# Minibinder mutations at a strand edge of a viral dUTP diphosphatase

An exposed β-strand poses a mixed chemical problem: its backbone needs hydrogen-bond partners, its nonpolar side chains need cover, and nearby charges must stay paired or solvated. Here a 64-residue minibinder addresses such a site on a dUTP diphosphatase from a viral metagenome. All structures are predicted, and every outcome is computed from their interfaces rather than measured.

Target: MNSVSSNTIHEINNRPKLRLEVCDETLMNDFYSHNPPNYRTDSGFDLFMPAEMVIQPRSTVLIDLRVRAEFLRLNGGYYLYPRSSIFRTSLRLANSVGIIDAGYRGTLKVAVDNIRDEPYIVRRGDRLFQICQPSLKPFDVEFGPVNLNTERGEGGFGSTTGPLVQ

Starting binder: GYTREEVRRAAEMVIALLAGEDPAAFSDDPKLIKAAEKVYKEVKGRPAIPMKELEELIEEALKQ

A model of the two together, with the target as the first chain:
Amino acid sequence: MNSVSSNTIHEINNRPKLRLEVCDETLMNDFYSHNPPNYRTDSGFDLFMPAEMVIQPRSTVLIDLRVRAEFLRLNGGYYLYPRSSIFRTSLRLANSVGIIDAGYRGTLKVAVDNIRDEPYIVRRGDRLFQICQPSLKPFDVEFGPVNLNTERGEGGFGSTTGPLVQ
Amino acid sequence: GYTREEVRRAAEMVIALLAGEDPAAFSDDPKLIKAAEKVYKEVKGRPAIPMKELEELIEEALKQ
């Protein structure tokens, strides 16, 4: 008979945790460090637009949010969604939903359409996008460097057993 | 030299040009208009332009 495993205890205490690396100290200091606690019912963690920029009419552009993300204790990828307030802008997420692979460690980027015939000015500090886990359940958030070694890498982590032998 | 507010106004003139509007509505200073028109030609093919870069290009154009 097996004893109760330590995994059961970890499951009771271990929500998924978003580790967010804010690559720009001013972005951290101006916005993310003032991050109020996520309400326990919140499904998403808001991201901040890092710079003021002009988006040309009818253009699709890729904007770097200057953050990296890693979900701990989450088996799989996660989503980058627009916030509901985006409907008041001329911007739309070009791919409707951003799917971020579990091992992706590049900066998070958003592909946006400007759907109007006028230039749109994104303001630094605008909250237009959010990170959600697949279940939309709450998750913990911490700031700090992400682990750049991933299972998708060549040699390290979670690799299969050696080649079929002989 | 030109103040940061004047440089910002010239950047807004570039945005007006991108929108197909008359930049002279923002200033009648011929040197600011000329700088804005030069920068407009440099950036009009780009789908997004950081506002800081737009201001820097204006400053550069005003030096010439």
């Amino acid at each position: 008979m097996n004893s109760v495993s330590s995994n059961t205890i970890h499951e009771i205490n271990n929500r998924p945790k978003l580790r967010l690396e804010v690559c720009d100290e001013t972005l951290m200091n101006d916005f993310y460090s003032h991050n109020p606690p996520n309400y326990r019912t919140d499904s998403g963690f808001d991201l901040f637009m890092p710079a003021e920029m002009v988006i040309q009419p009818r253009s699709t552009v890729l904007i770097d949010l200057r953050v990296r993300a890693e979900f701990l204790r989450l088996n799989g990828g996660y989503y980058l969604y627009p916030r509901s307030s985006i409907f008041r802008t001329s911007l739309r997420l070009a791919n409707s939903v951003g799917i971020i692979d579990a091992g992706y460690r590049g900066t998070l980027k958003v592909a946006v359409d400007n759907i109007r015939d006028e230039p749109y000015i994104v303001r630094r500090g605008d909250r237009l996008f959010q990170i959600c886990q697949p279940s939309l359940k709450p998750f913990d958030v911490e700031f700090g460097p992400v682990n750049l070694n991933t299972e998708r890498g060549e040699g390290g982590f979670g690799s299969t057993t050696g080649p079929l032998v002989q | 030299g030109y103040t940061r507010e004047e440089v910002r106004r010239a950047a807004e003139m570039v945005i007006a040009l991108l929108a197909g509007e008359d930049p002279a509505a923002f200033s009648d200073d011929p040197k600011l208009i000329k700088a804005a028109e030069k920068v407009y030609k440099e950036v009009k093919g780009r789908p997004a332009i950081p506002m800081k870069e737009l201001e820097e290009l204006i400053e550069e154009a005003l030096k010439q």

Binder residues Pro47, Ile49 and Met51 pair through their backbones with target Gln56, Val54 and Glu52, respectively. The binder's first helix lays Ile15, Leu18 and Ala19 across target Val54, Gln56, Pro119 and Ile121, while its Arg8 forms a salt bridge with target Glu52. All mutations are in the binder, and each mutant is made from and compared with the working design, the best so far.

## The binder strand and the approach to it

The T3S/E6Q/P50L mutant ranks higher and becomes the working design. Positions 3 and 6 make no persistent target contact. In the strand, Pro50 only grazes target Glu52 and Met53, whereas Leu50 packs against Met53, and binder Ala48 now meets target Ile55. Better nonpolar packing is a plausible cause, although P50L is not tested alone.

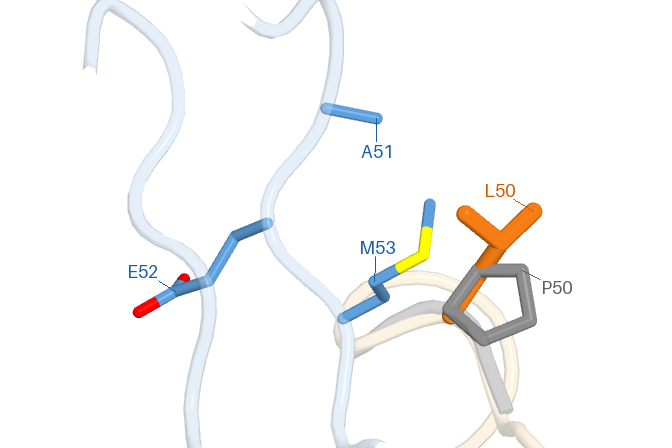
P50L beside target Ala51, Glu52 and Met53, with the old side chain gray, the new one orange and target residues blue. Dashes in these pictures mark polar contacts in a single prediction; the text follows the consensus of the predictions, so the two can differ.

V43I is predicted to be beneficial and is carried forward. Both side chains, in the second helix, merely brush target Gln56, so direct contacts do not explain the gain. In this working design, binder Leu50 also reaches target Val165 and Gln166.

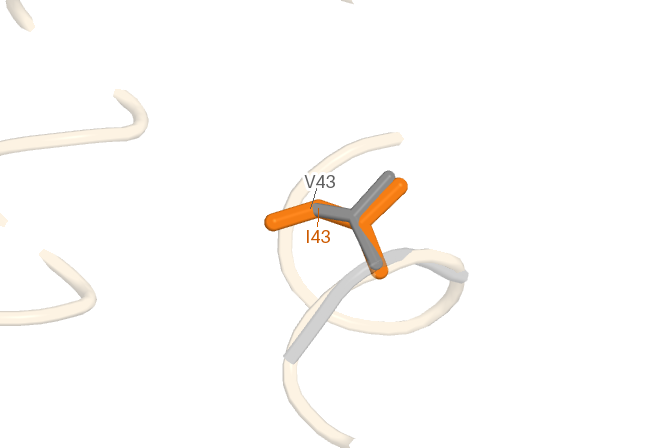
V43I, with no target residue near enough to draw.

## The helical face and its surroundings

L18W/A19S/M51F gives a large predicted loss. Binder Leu18 rests on target Gln56; Trp18 hydrogen-bonds to it and extends onto Val54 and Pro119. Ser19 largely gives up alanine's contact with target Pro119, while Phe51 keeps the backbone bond and adds packing on target Val54. More contact need not mean a better fit, though no single mutation can be blamed.

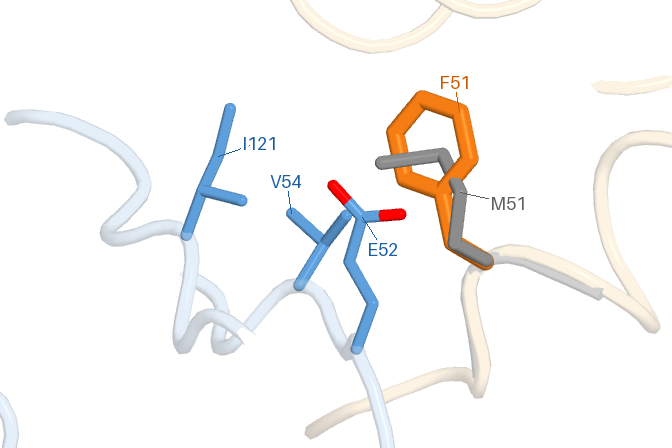
M51F with target Glu52, Val54 and Ile121.

E12L/F26I ranks far lower, and no reliable complex is predicted. Neither original residue, in the first helix and the following loop, has a lasting target contact, so the effect may be indirect.

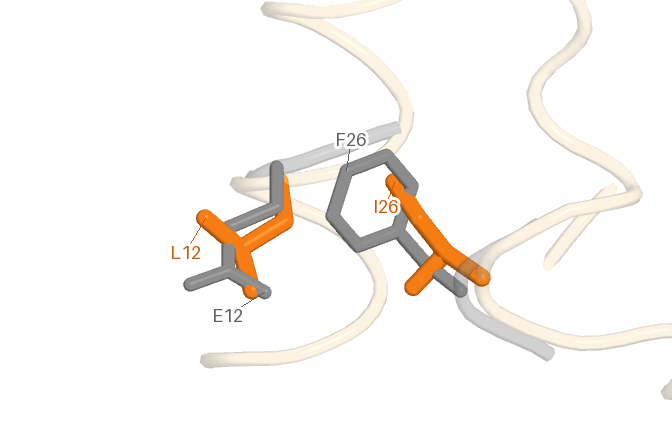
E12L and F26I overlaid on the earlier design's pose, with no target residue close enough to show.

L18N/K44Q/M51H is also predicted to be strongly deleterious, leaving the pose uncertain. Binder Leu18 and the Lys44 backbone originally engage target Gln56, and Met51 lies against target Glu52. Exchanging leucine and methionine for polar residues may weaken the packing beside the paired strands.

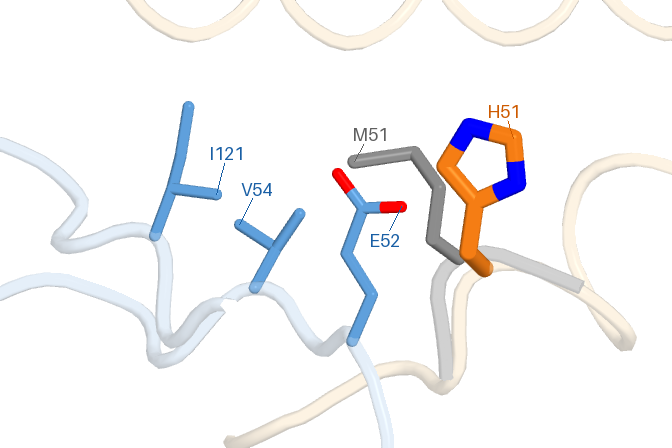
M51H near target Glu52, Val54 and Ile121.

R8Y alone ranks far lower. Binder Arg8 pairs with target Glu52, despite the like charge of target Arg123 nearby, whereas tyrosine scarcely reaches either. Losing charge complementarity may contribute.

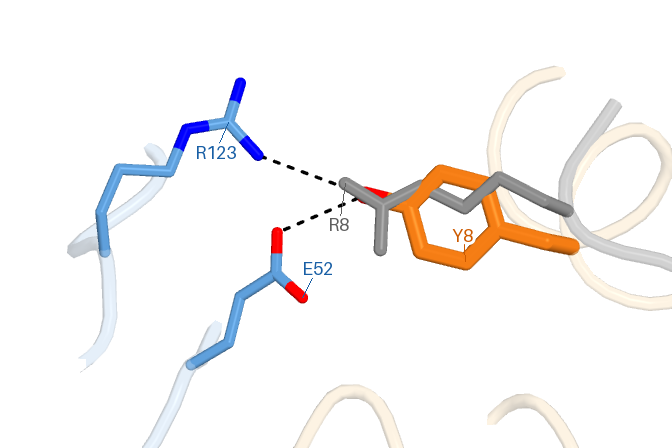
R8Y with target Glu52 and Arg123.

## The nonpolar patches and peripheral helix positions

I15M/K44R/L50F is predicted to bind more weakly. Met15 keeps target Val54 but trades Ile121 for Pro119, and Arg44 loses the backbone bond to target Gln56. Phe50 covers target Ala51 and Met53 but lacks leucine's contacts with Val165 and Gln166. The Arg8 salt bridge also disappears amid other packing shifts, so the cost cannot be localized.

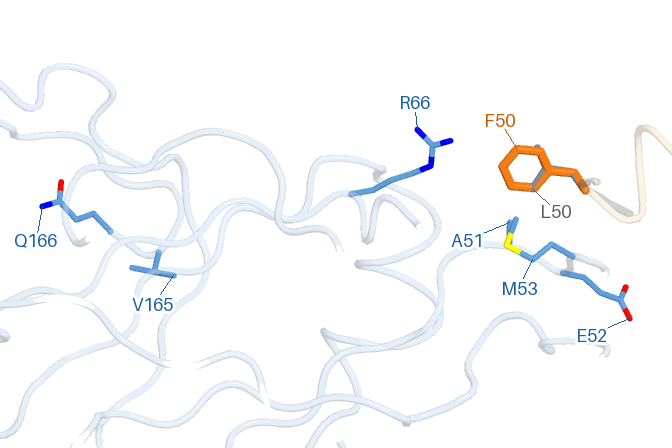
L50F among target Ala51, Glu52, Met53, Arg66, Val165 and Gln166.

A10V/K63R is predicted to be neutral and is not retained. Neither helical position engages the target before or after. This model lacks the Arg8 salt bridge and some packing on target Pro163 and Val165, which suggests that the bridge alone does not explain the R8Y result.

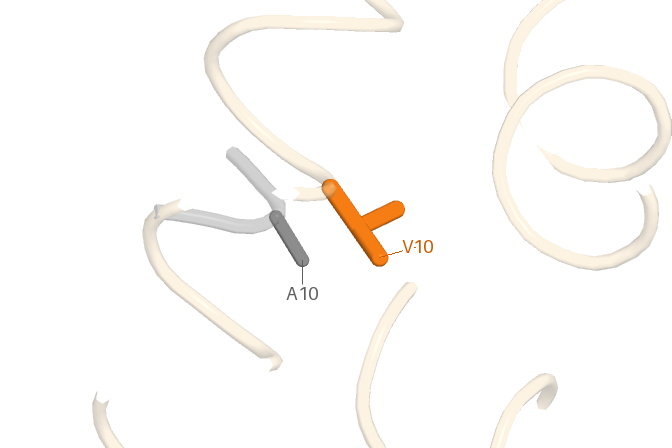
A10V, with no target residue within drawing range.

M51I ranks lower. At the start of the third helix, isoleucine preserves the backbone bond and packing with target Glu52 and adds contacts with Met53 and Val54. These do not explain the loss; a rigid, β-branched side chain may suit this junction less well than flexible methionine.

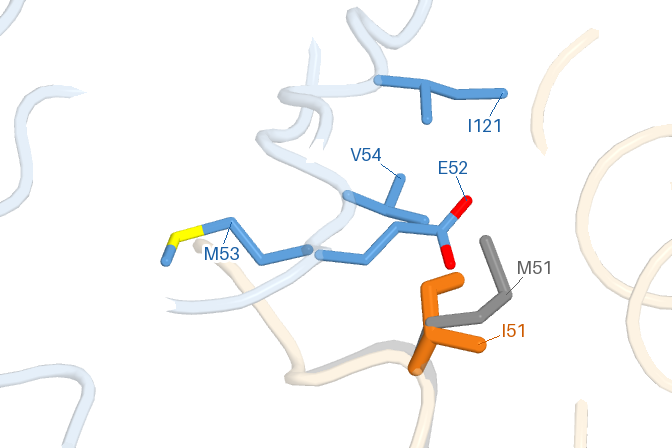
M51I against target Glu52, Met53, Val54 and Ile121.

L32Y leaves the ranking essentially unchanged and is not adopted. Leucine and tyrosine alike stay clear of the target at this position in the second helix.

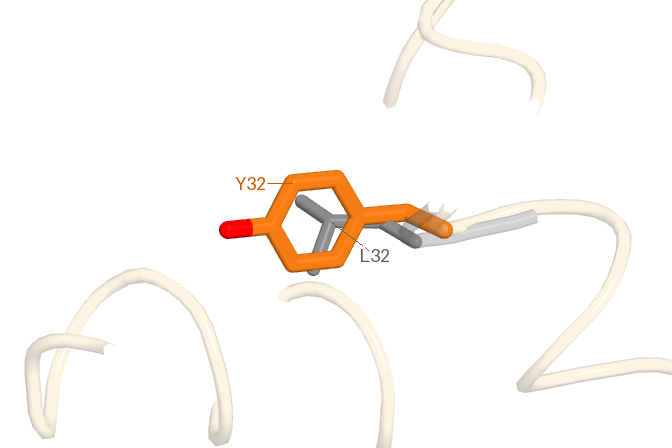
L32Y, with no target residue near enough to appear.

## The contacts around target Gln56 and Met53

For I15F/L18Q/A48M, the predicted loss is large. Phe15 adds target Pro119 to isoleucine's contacts, Gln18 replaces packing on target Gln56 with a hydrogen bond, and Met48 reaches target Met53 as well as Ile55 and Val61. However, binder Ala19 leaves Pro119, and the backbones of binder Lys44 and Arg46 release Gln56. The new side chains may displace the loop that holds this glutamine.

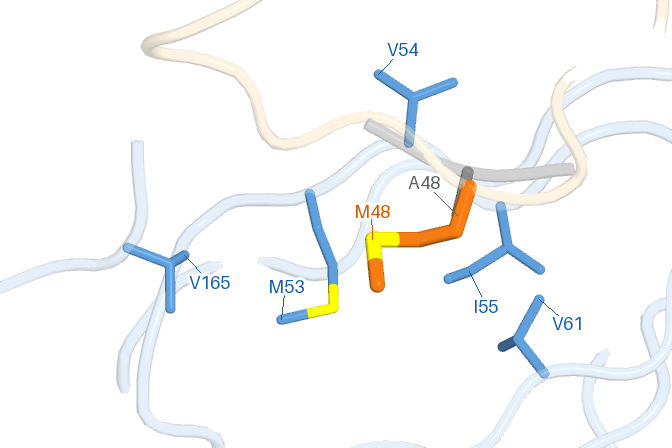
A48M with target Met53, Val54, Ile55, Val61 and Val165.

L50R is predicted to be deleterious. Arginine retains target Met53 but loses leucine's contacts with Val165 and Gln166, and binder Pro47 leaves target Pro163. A charged side chain probably covers this largely nonpolar patch less effectively.

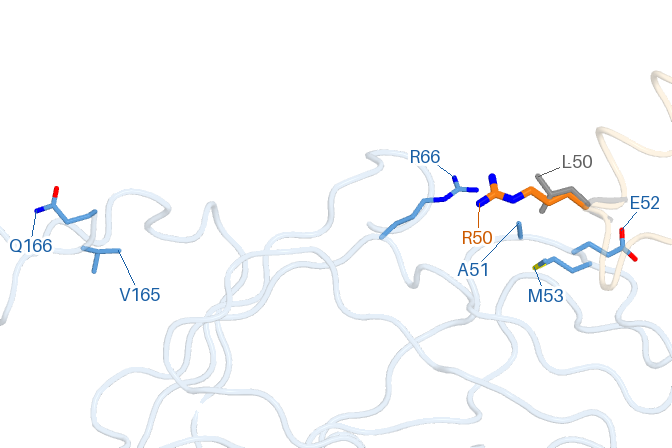
L50R beside target Ala51, Glu52, Met53, Arg66, Val165 and Gln166.

R8Y/L18S/M51Y ranks lower, though by less than R8Y alone. Tyr8 loses the salt bridge, Ser18 hydrogen-bonds to target Gln56 and touches Pro119, and Tyr51 adds packing on target Val54. Binder Ile15 leaves target Ile121. As in the Gln18 mutant, a new side-chain bond to Gln56 coincides with loss of the backbone bonds from binder Lys44 and Arg46.

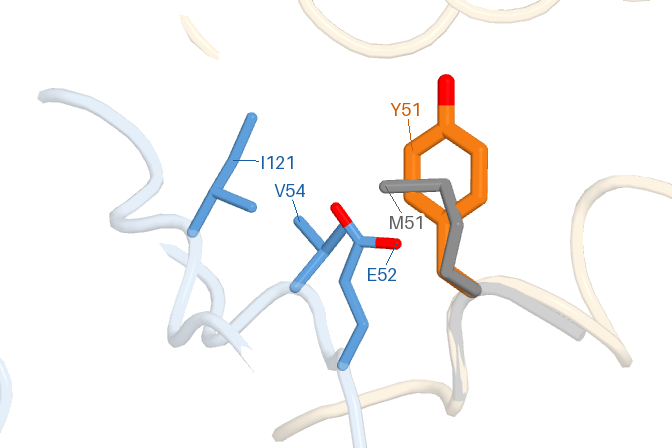
M51Y with target Glu52, Val54 and Ile121.

R8D/A48T yields a predicted loss. Asp8 carries the same charge as target Glu52 and makes no stable contact. Thr48 hydrogen-bonds to the target Val54 backbone and keeps Val61, but gives up alanine's packing on Ile55. Contacts with target Pro163, Val165 and Gln166 also vanish, and either mutation could be responsible.

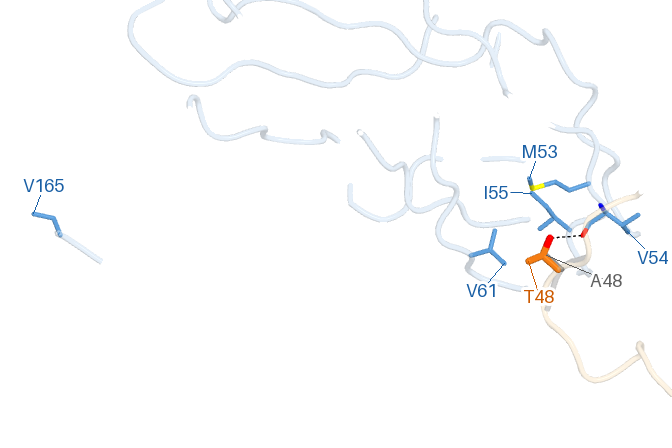
A48T near target Met53, Val54, Ile55, Val61 and Val165.

## The binder loops

P47A is predicted to bind much more weakly, with no dependable pose. Binder Pro47 pairs with the target Gln56 backbone and packs against Val61 and Pro163. Alanine could make the same backbone bond, so the ring's packing and rigidity are probably what matter.

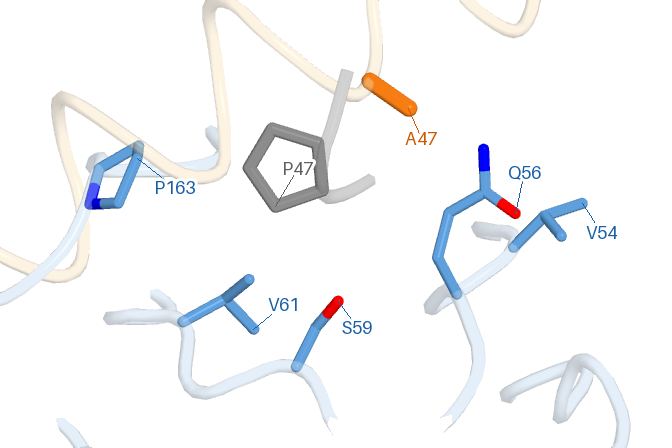
P47A overlaid on the earlier design's pose, with target Val54, Gln56, Ser59, Val61 and Pro163.

R46P/I49L ranks far lower, and its placement is also unresolved. The binder Arg46 backbone normally bonds to target Gln56, while Ile49 pairs with and packs on target Val54. Proline restricts the backbone and leucine favors strands less than isoleucine does, so either might disturb the pairing.

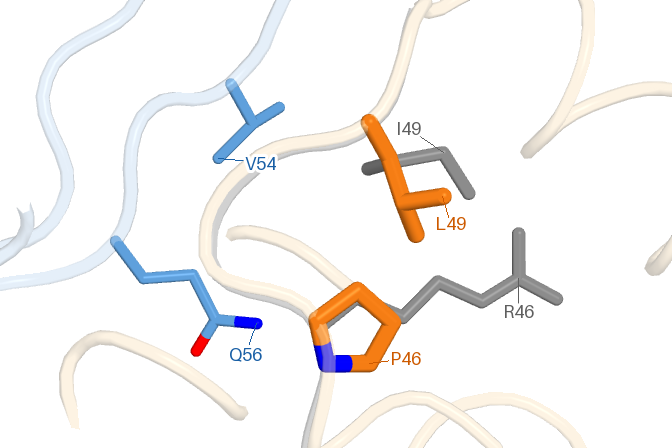
R46P and I49L with target Val54 and Gln56.

E21R/F26I is a predicted gain and is retained. In the loop after the first helix, Glu21 has no persistent target contact, whereas Arg21 forms a salt bridge with target Glu118. Position 26 stays out of contact. The charge reversal is the likelier cause, though it is not isolated. Because F26I is tolerated here, the earlier E12L/F26I loss probably reflects E12L or that combination.

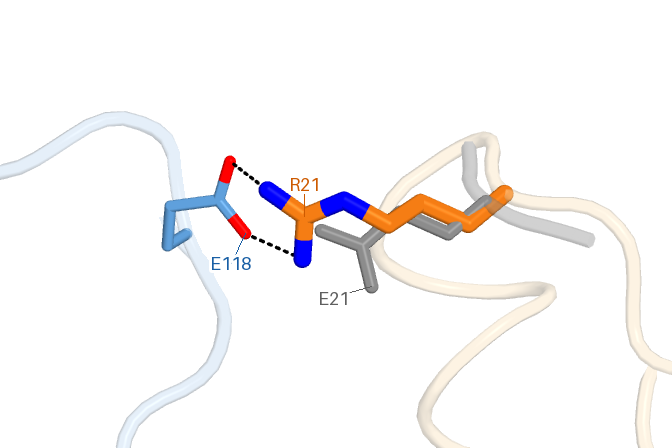
E21R with target Glu118.

## What the predictions favor at this site

The best design combines T3S, E6Q, E21R, F26I, V43I and P50L. It ranks far higher than the start, and its interface is predicted with confidence.

Final binder: GYSREQVRRAAEMVIALLAGRDPAAISDDPKLIKAAEKVYKEIKGRPAILMKELEELIEEALKQ

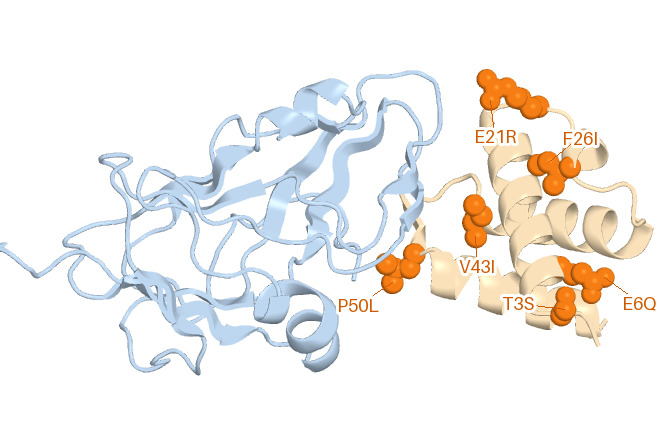
The final complex, with the target pale blue, the binder pale orange and side chains that differ from the start as orange spheres.

The predictions favor backbone pairing of binder positions 47, 49 and 51 with target Gln56, Val54 and Glu52, with the backbones of binder Ile43, Lys44 and Arg46 also holding Gln56. Single mutations support a rigid proline at 47, leucine over arginine at 50 beside target Met53 and Val165, methionine over isoleucine at 51, and isoleucine over valine at 43.

Combined mutations suggest, less firmly, keeping a small alanine at 48, a β-branched isoleucine at 49, and the aliphatic face of binder Ile15, Leu18 and Ala19. At the rim, the models favor arginines at 8 and 21, facing target Glu52 and Glu118.

The changes to avoid are removing the Pro47 ring, replacing Arg8 with tyrosine, placing arginine at 50, and probably putting aromatic or polar residues in the packed positions. Added contacts often accompany a lower rank, so the predictions favor preserving the strand pairing and its close nonpolar fit while matching charges at the edge.